The target is a cyclase: MTNPLTADDATLIDLSIGLEDGPPSEPTPPSIDAFDHAAGAERLAANLRELGHDIEASDFPEGMGLAWEDVEAIPHAGTHMDAPWHYGPEVDGEPAKTIDEVPLEWCRGNAVVLDFRSKSPGEEISVPDLEDALTDLNHDLSPGEIVLIQTGADELWGSPEYLTRFPGMSGEGTKFLVEQGVKVIGTDAYGFDKPFTSMGERYAESGDESELWPAHFAGRDVEYCQIEKMANLDRLPRKTDIPLVAFPISIEDGSGGWVRPVALLEAEADDTIHADAGEDDSCADTSADETTADARGEQP

The starting design is an 81-residue minibinder: GKLTSDELYLIMIALMREVQRRWNEAGAAGAGGPSAEQIERDKAAVKAIIEALIPEVNPAGSPAQERLLAFLKSHVDFYLS

Predicted starting complex, target first:
Amino acid sequence: MTNPLTADDATLIDLSIGLEDGPPSEPTPPSIDAFDHAAGAERLAANLRELGHDIEASDFPEGMGLAWEDVEAIPHAGTHMDAPWHYGPEVDGEPAKTIDEVPLEWCRGNAVVLDFRSKSPGEEISVPDLEDALTDLNHDLSPGEIVLIQTGADELWGSPEYLTRFPGMSGEGTKFLVEQGVKVIGTDAYGFDKPFTSMGERYAESGDESELWPAHFAGRDVEYCQIEKMANLDRLPRKTDIPLVAFPISIEDGSGGWVRPVALLEAEADDTIHADAGEDDSCADTSADETTADARGEQP
Amino acid sequence: GKLTSDELYLIMIALMREVQRRWNEAGAAGAGGPSAEQIERDKAAVKAIIEALIPEVNPAGSPAQERLLAFLKSHVDFYLS
């Protein structure tokens, strides 16, 4: 019985898109102003001179100080968790939790990946779609499981098409999952609801306000958190029983927070010692390339 | 129409990003960011371009066109606030 948190050969898979400076895939992109070690020496020297010390940047070893960054970004940029407060002031008549009030127990658990890469951009994921996906996995949801909606849209990160080319969750599909005891639902797409353009077209045609963010606004009736702008779901070696941690940063009274979701996969244990015929001993091969997951974003 | 909704949306995003870039550039030069008057002028300029392009997506004067325009204008207000 190997603990994936402490085993030397455990596999960690990063399911995040990080914060980037000005990516085309973000309507309100983060700004990252970096100060290298030379700039850091100038800044430290200036601070010390204000305190009365006779010092220049060249007095630091090798002329190098501390590197810094000024980061300006909304909590909904890059891979992030949305708190119930994001969806409205109340959930079923009770005050909505802010991101610093979301129970930590919600933010870790066994994950289930539901694959919707065959859906076209702008389509909705319905209750029957979710039921079929669970049936195909022969999986019954348990309270506290984390559901990950795989759209494949993270392949478009780095381009403007990331904003428009994905399917979205329906309001009723969202309620269906939460009513099974799910508290956190992730997606590898820009948004949990269908693209703004598809939503805008449906609203323009019908005049029906229920077309506007139906999955987000389902959060006014049922209590749940979204994780948006995930990546690398195709690197997971299986679709069920995936240990996941996804703790958001704590922003006082915030509507959301940045998160680095990580799958914590047990290395093939004693059975790899025995198995000349172990066909599915590939977990270690999927952990390699975090550097290709450079991603940023904002969700409205 | 000669324009898809996706294309119009991406044009709007590009316009808003250019506005934000100019605001950030002015702030970096020590100007302290845009005034309230500048913000409203820039929002109005983006909305005017979207309004001019909307007939390429929907028939002019239809209820669907009016709702789509209102939806996109609220999006500009949200992102350029």

All structures and changes in binding described here come from computation, not experiment.

The first variant has asparagine in place of Asp6 and glutamate in place of Ile13, both on binder helix 1. It is a poorer predicted binder and cannot be placed reliably on the target. In the parent sequence, Asp6 hydrogen-bonds to target Thr197, and Ile13 rests against target Pro27 and Leu163. A carboxylate probably suits that nonpolar patch badly, though either edit could be responsible.

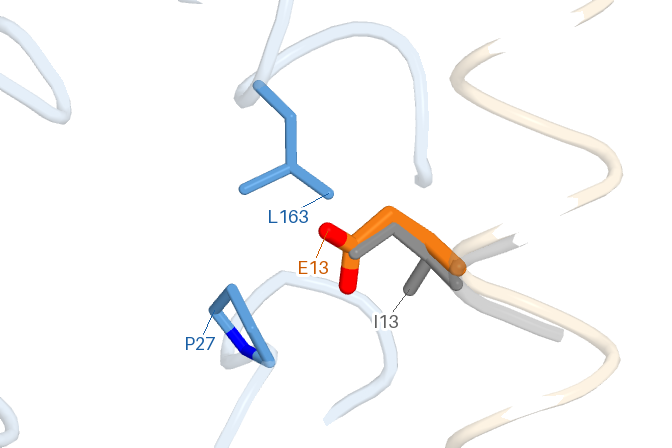
Glutamate in place of Ile13 beside target Pro27 and Leu163, with the old side chain gray, the new one orange and target residues blue. Each close-up shows one of several predicted models, with close polar atoms joined by dashes; a bond that most other predictions lack is treated as absent in the text.

With isoleucine in place of Asp6 and glutamine in place of Phe78, predicted affinity decreases. No dependable binding mode emerges. Isoleucine cannot reproduce the aspartate's hydrogen bond to target Thr197. Phe78, on helix 3, has no lasting contact with the target, but its replacement might affect the binder's own fold.

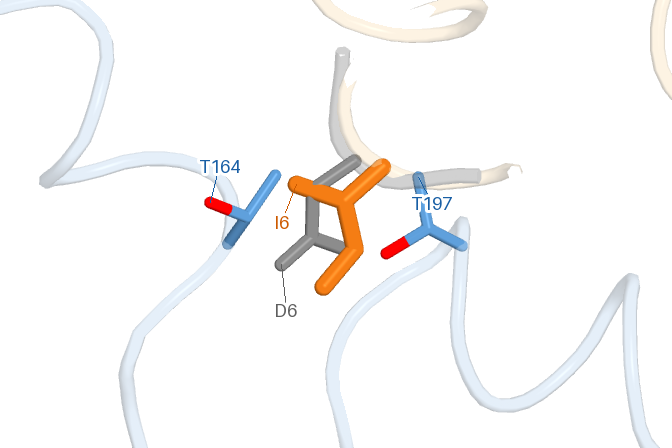
Isoleucine in place of Asp6, with target Thr164 and Thr197.

Aspartate in place of His75, on helix 3, leaves predicted affinity essentially unchanged. Both side chains lie against target Phe196, so this contact apparently does not require a ring. The hydrogen bond from binder Tyr79 to target Tyr190 disappears without evident cost. The starting design remains the parent sequence.

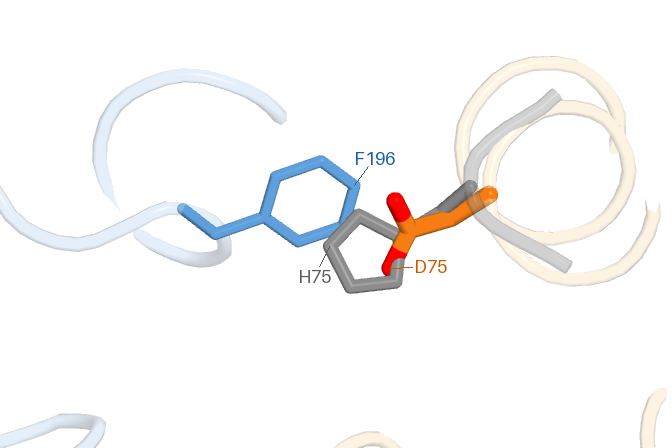
Aspartate in place of His75, next to target Phe196.

Phenylalanine in place of Leu68, also on helix 3, gives a better predicted binder. The leucine only grazes target Gly200 and Ala204, whereas the ring settles against both and reaches target Glu201. Glycine and alanine leave a helix surface open, and a broad, flat side chain plausibly covers it better. Although some contacts elsewhere lapse, the edit is carried forward.

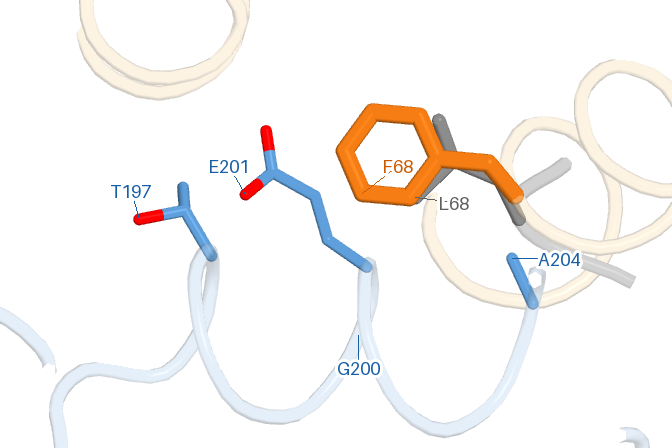
Phenylalanine in place of Leu68, with target Gly200, Glu201 and Ala204.

With tyrosine in place of Phe71, one turn along, predicted affinity increases. The phenylalanine sits among target Phe196, Gly200, Leu212 and Trp213. Tyrosine keeps most of this packing and adds hydrogen bonds to the backbone of Phe196 and Gly200, which probably explains the gain. Tyr71 joins the parent sequence.

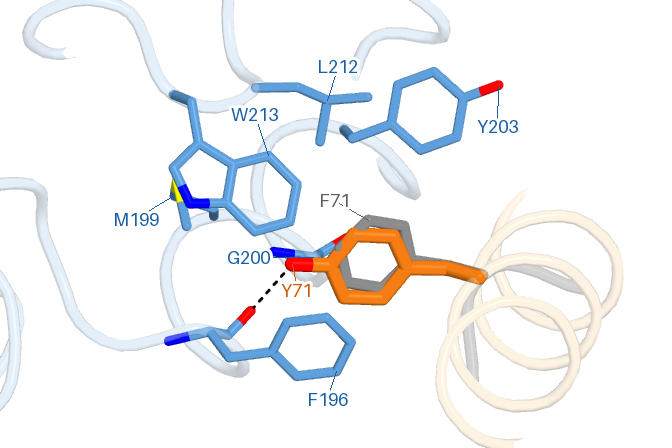
Tyrosine in place of Phe71, among target Phe196, Gly200, Leu212 and Trp213.

A variant with valine in place of Ile13 and arginine in place of Asn24, both on helix 1, is expected to be a stronger binder. The smaller valine preserves the nonpolar contacts with target Pro27 and Leu163. Asn24 has no consistent partner, while the longer arginine reaches target Ser31. That added reach may help, but the two effects cannot be separated. Both edits are kept.

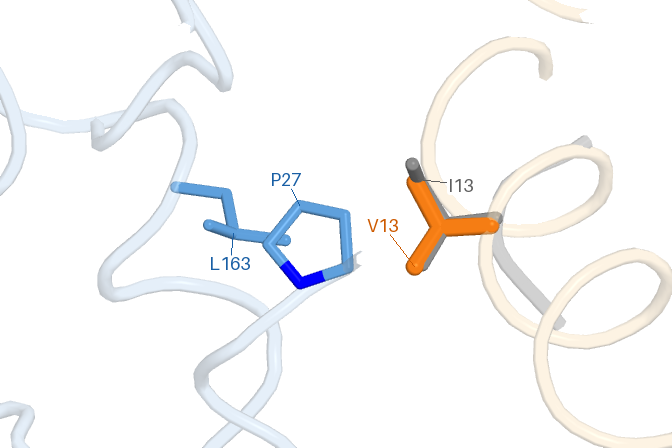
Valine in place of Ile13, beside target Pro27 and Leu163.

Arginine in place of Tyr9, together with histidine in place of Tyr79, makes a much poorer predicted binder, whose position on the target is uncertain. In the parent sequence, Tyr9 on helix 1 lies against target Thr164, Phe196 and Thr197, and Tyr79 on helix 3 meets target Pro27 and Thr28. A flexible, charged arginine may be a poor substitute for the first ring, though the histidine could also contribute.

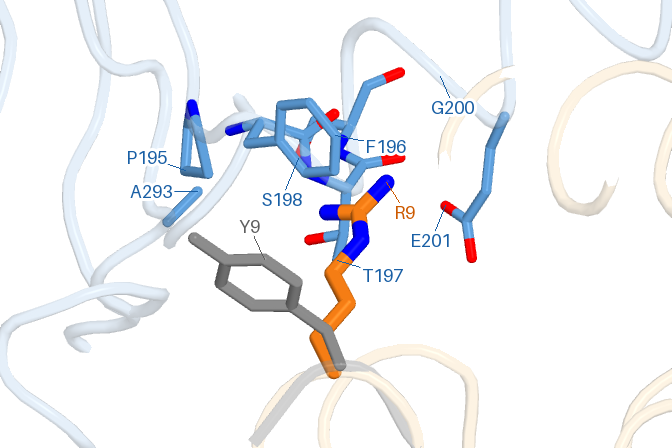
Arginine in place of Tyr9, overlaid on the pose of the parent sequence, near target Phe196, Thr197 and Glu201.

With phenylalanine in place of Leu10 and glutamate in place of Tyr71, predicted affinity decreases sharply, and the complex cannot be modelled with confidence. Leu10, on helix 1, fits against target Pro160, Leu163 and Thr164, where a ring might be crowded. Glutamate would bring a charge to the hydrophobic site that Tyr71 occupies beside target Phe196, Leu212 and Trp213. Either could account for the loss.

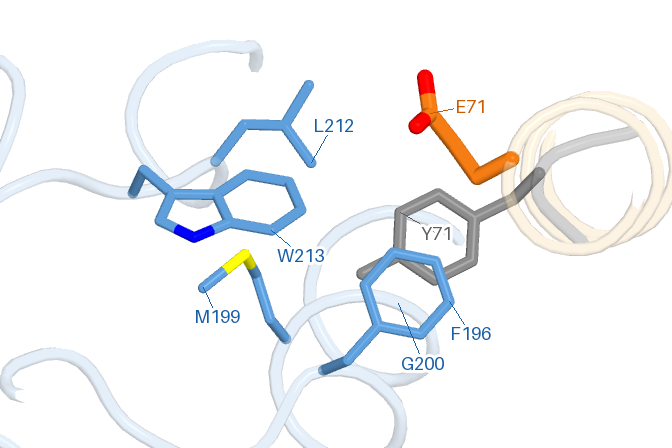
Glutamate in place of Tyr71, with target Phe196, Leu212 and Trp213.

The variant carrying phenylalanine in place of Arg17 and threonine in place of Phe68 is expected to be a far weaker binder. It has no well-defined bound arrangement. Arg17, on helix 1, donates hydrogen bonds to the backbone of target Gly22, Pro23 and Glu26, which a phenyl ring cannot do. Threonine, meanwhile, offers less surface to cover target Gly200 and Ala204.

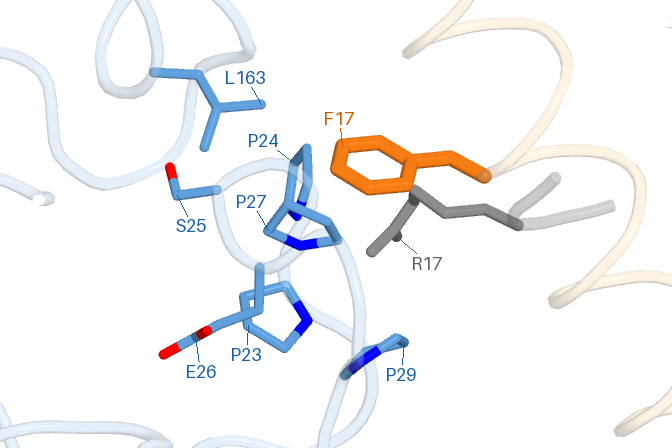
Phenylalanine in place of Arg17, near target Pro23, Glu26, Pro27 and Pro29.

Phenylalanine in place of Arg17, made alone, also yields a much poorer predicted binder. The ring lies along the target loop at Pro24, Glu26, Pro27 and Pro29, but the arginine's hydrogen bonds are gone, and binder Val13 loses touch with target Pro27. Although rich in proline, this loop seems to need a partner for its backbone carbonyls as well as nonpolar contact.

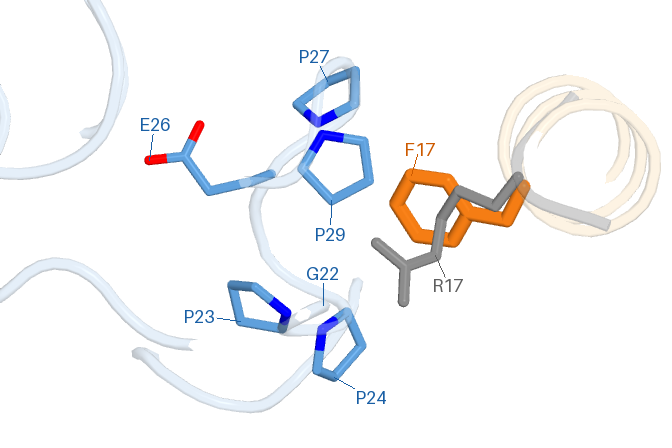
Phenylalanine in place of Arg17, with target Gly22, Pro23, Pro24, Glu26, Pro27 and Pro29.

With methionine in place of Asn58 and valine in place of Tyr79, predicted affinity increases. Asn58, in a binder loop, makes no regular contact, and methionine only brushes target Ala204. Valine gives up the tyrosine's packing against target Pro27 and scarcely reaches Thr28. These local contacts do not explain the gain. It may arise elsewhere, since binder Gln20 now hydrogen-bonds to the backbone of target Pro27, and binder Arg24 forms a salt bridge with target Glu72. Both edits enter the parent sequence.

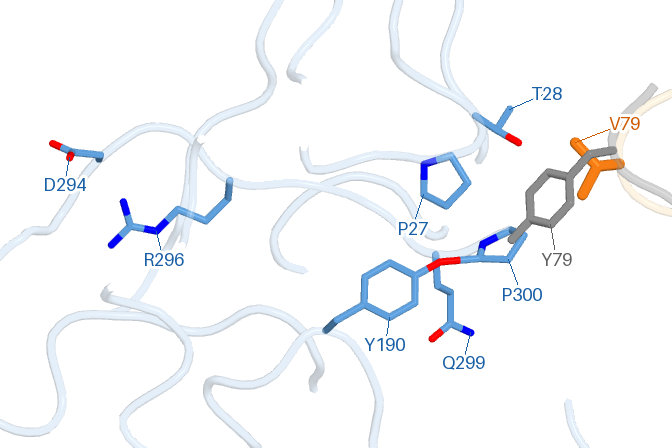
Valine in place of Tyr79, with target Pro27, Thr28 and Tyr190.

Glutamine in place of Leu10 produces a poorer predicted binder. Leucine touches target Pro160, Leu163 and Thr164, but glutamine retains only the proline, and the salt bridge from binder Arg24 is lost too. A polar amide is probably less suited to this largely nonpolar patch, and Leu10 stays.

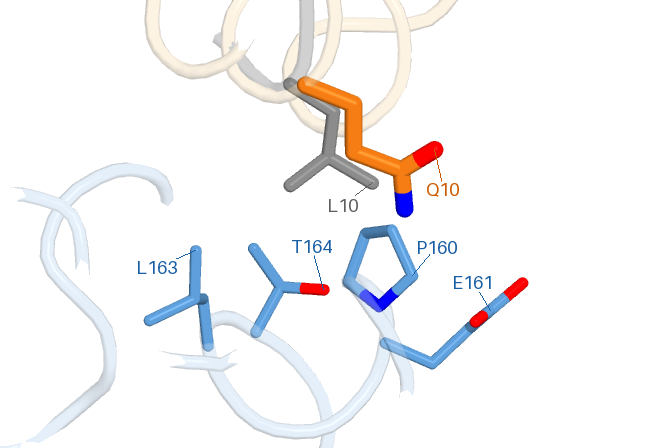
Glutamine in place of Leu10, beside target Pro160, Leu163 and Thr164.

With asparagine in place of Tyr71, the variant is expected to be a much weaker binder, and its placement becomes unreliable. Asparagine can form hydrogen bonds, but it is probably too short to reach the backbone of target Phe196 and Gly200, and it has no ring to set against target Leu212 and Trp213. Polarity here appears useful when an aromatic ring presents it.

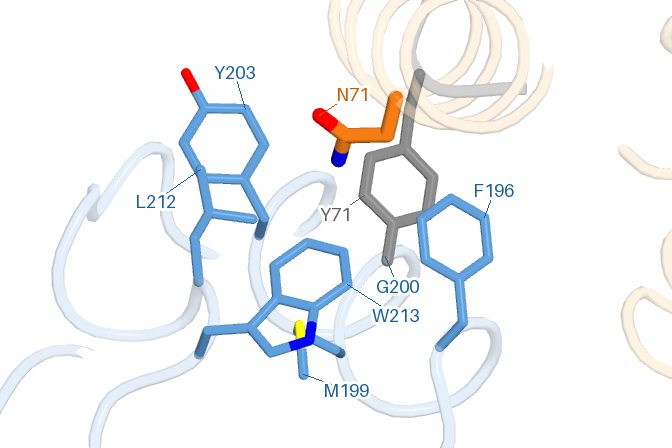
Asparagine in place of Tyr71, among target Phe196, Gly200, Leu212 and Trp213.

Asparagine in place of Phe68 decreases predicted affinity. The smaller side chain still meets target Ala204 but leaves target Gly200, and binder Tyr71 loses its hydrogen bond to that glycine. Like the comparison with leucine, this suggests that the site favors a broad ring.

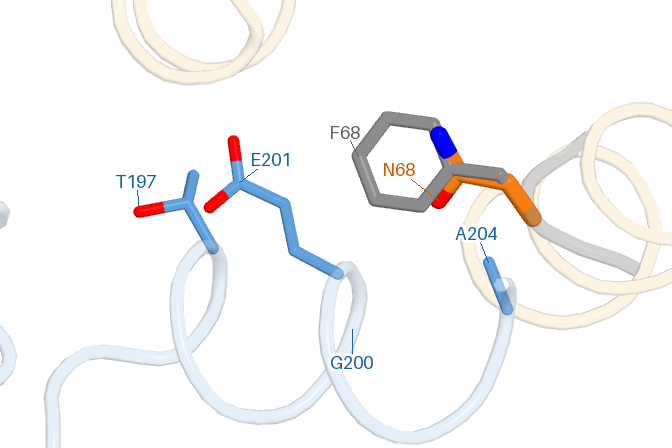
Asparagine in place of Phe68, with target Gly200, Glu201 and Ala204.

A variant with lysine in place of both Ser5 and Arg17 is a far poorer predicted binder. Lys5, early in helix 1, still touches target Glu201 but loses the serine's hydrogen bond, and forms no salt bridge despite the opposite charges. Lys17 bonds to the backbone of target Pro23 but not to Gly22 or Glu26, and the polar links from binder Gln20 and Arg24 to target Pro27 and Glu72 lapse. An ammonium group probably cannot span the loop as arginine's guanidinium does, although the share of each edit is unknown.

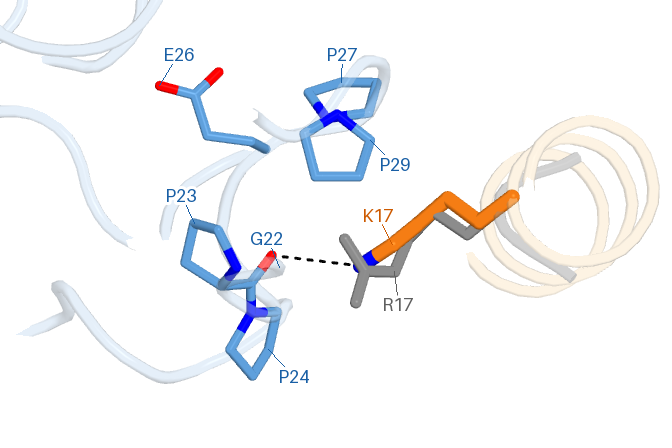
Lysine in place of Arg17, with target Gly22, Pro23, Glu26 and Pro29.

The best design overall carries Val13, Arg24, Met58, Phe68, Tyr71 and Val79. It is a far better predicted binder than the starting design, and its interface is modelled with confidence.

Its sequence is: GKLTSDELYLIMVALMREVQRRWREAGAAGAGGPSAEQIERDKAAVKAIIEALIPEVMPAGSPAQERFLAYLKSHVDFVLS

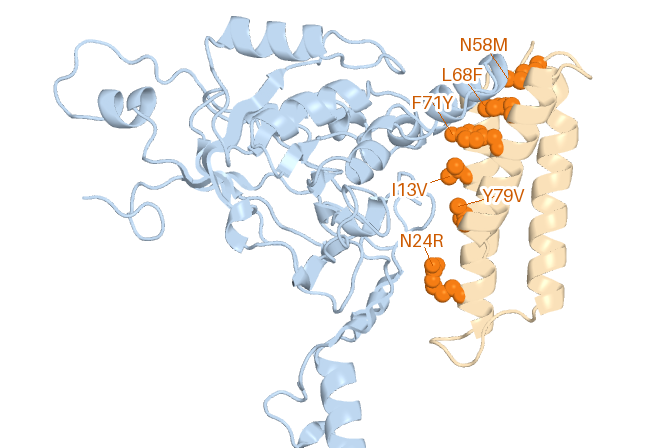
The whole final complex, with the target pale blue, the binder pale orange and the side chains that differ from the start as orange spheres.

Against this target, the predictions favor a binder that presents two helices. On helix 1, they favor arginine at position 17 to bond with the backbone of target Gly22, Pro23 and Glu26, and leucine at 10 for the patch around target Pro160 and Leu163. Less direct evidence, from paired edits, supports short hydrogen-bonding side chains at 5 and 6, tyrosine at 9, a branched nonpolar residue at 13, and arginine at 24 within reach of target Glu72.

On helix 3, the preference is for aromatic rings: phenylalanine at 68 over target Gly200 and Ala204, and tyrosine at 71 to combine hydrophobic packing with bonds to the target backbone. Binder positions 75 and 79 appear not to need a ring. The edits the predictions most clearly disfavor are those that remove the hydrogen-bond donors at 17, make 10 polar, or exchange the rings at 68 and 71 for small polar side chains.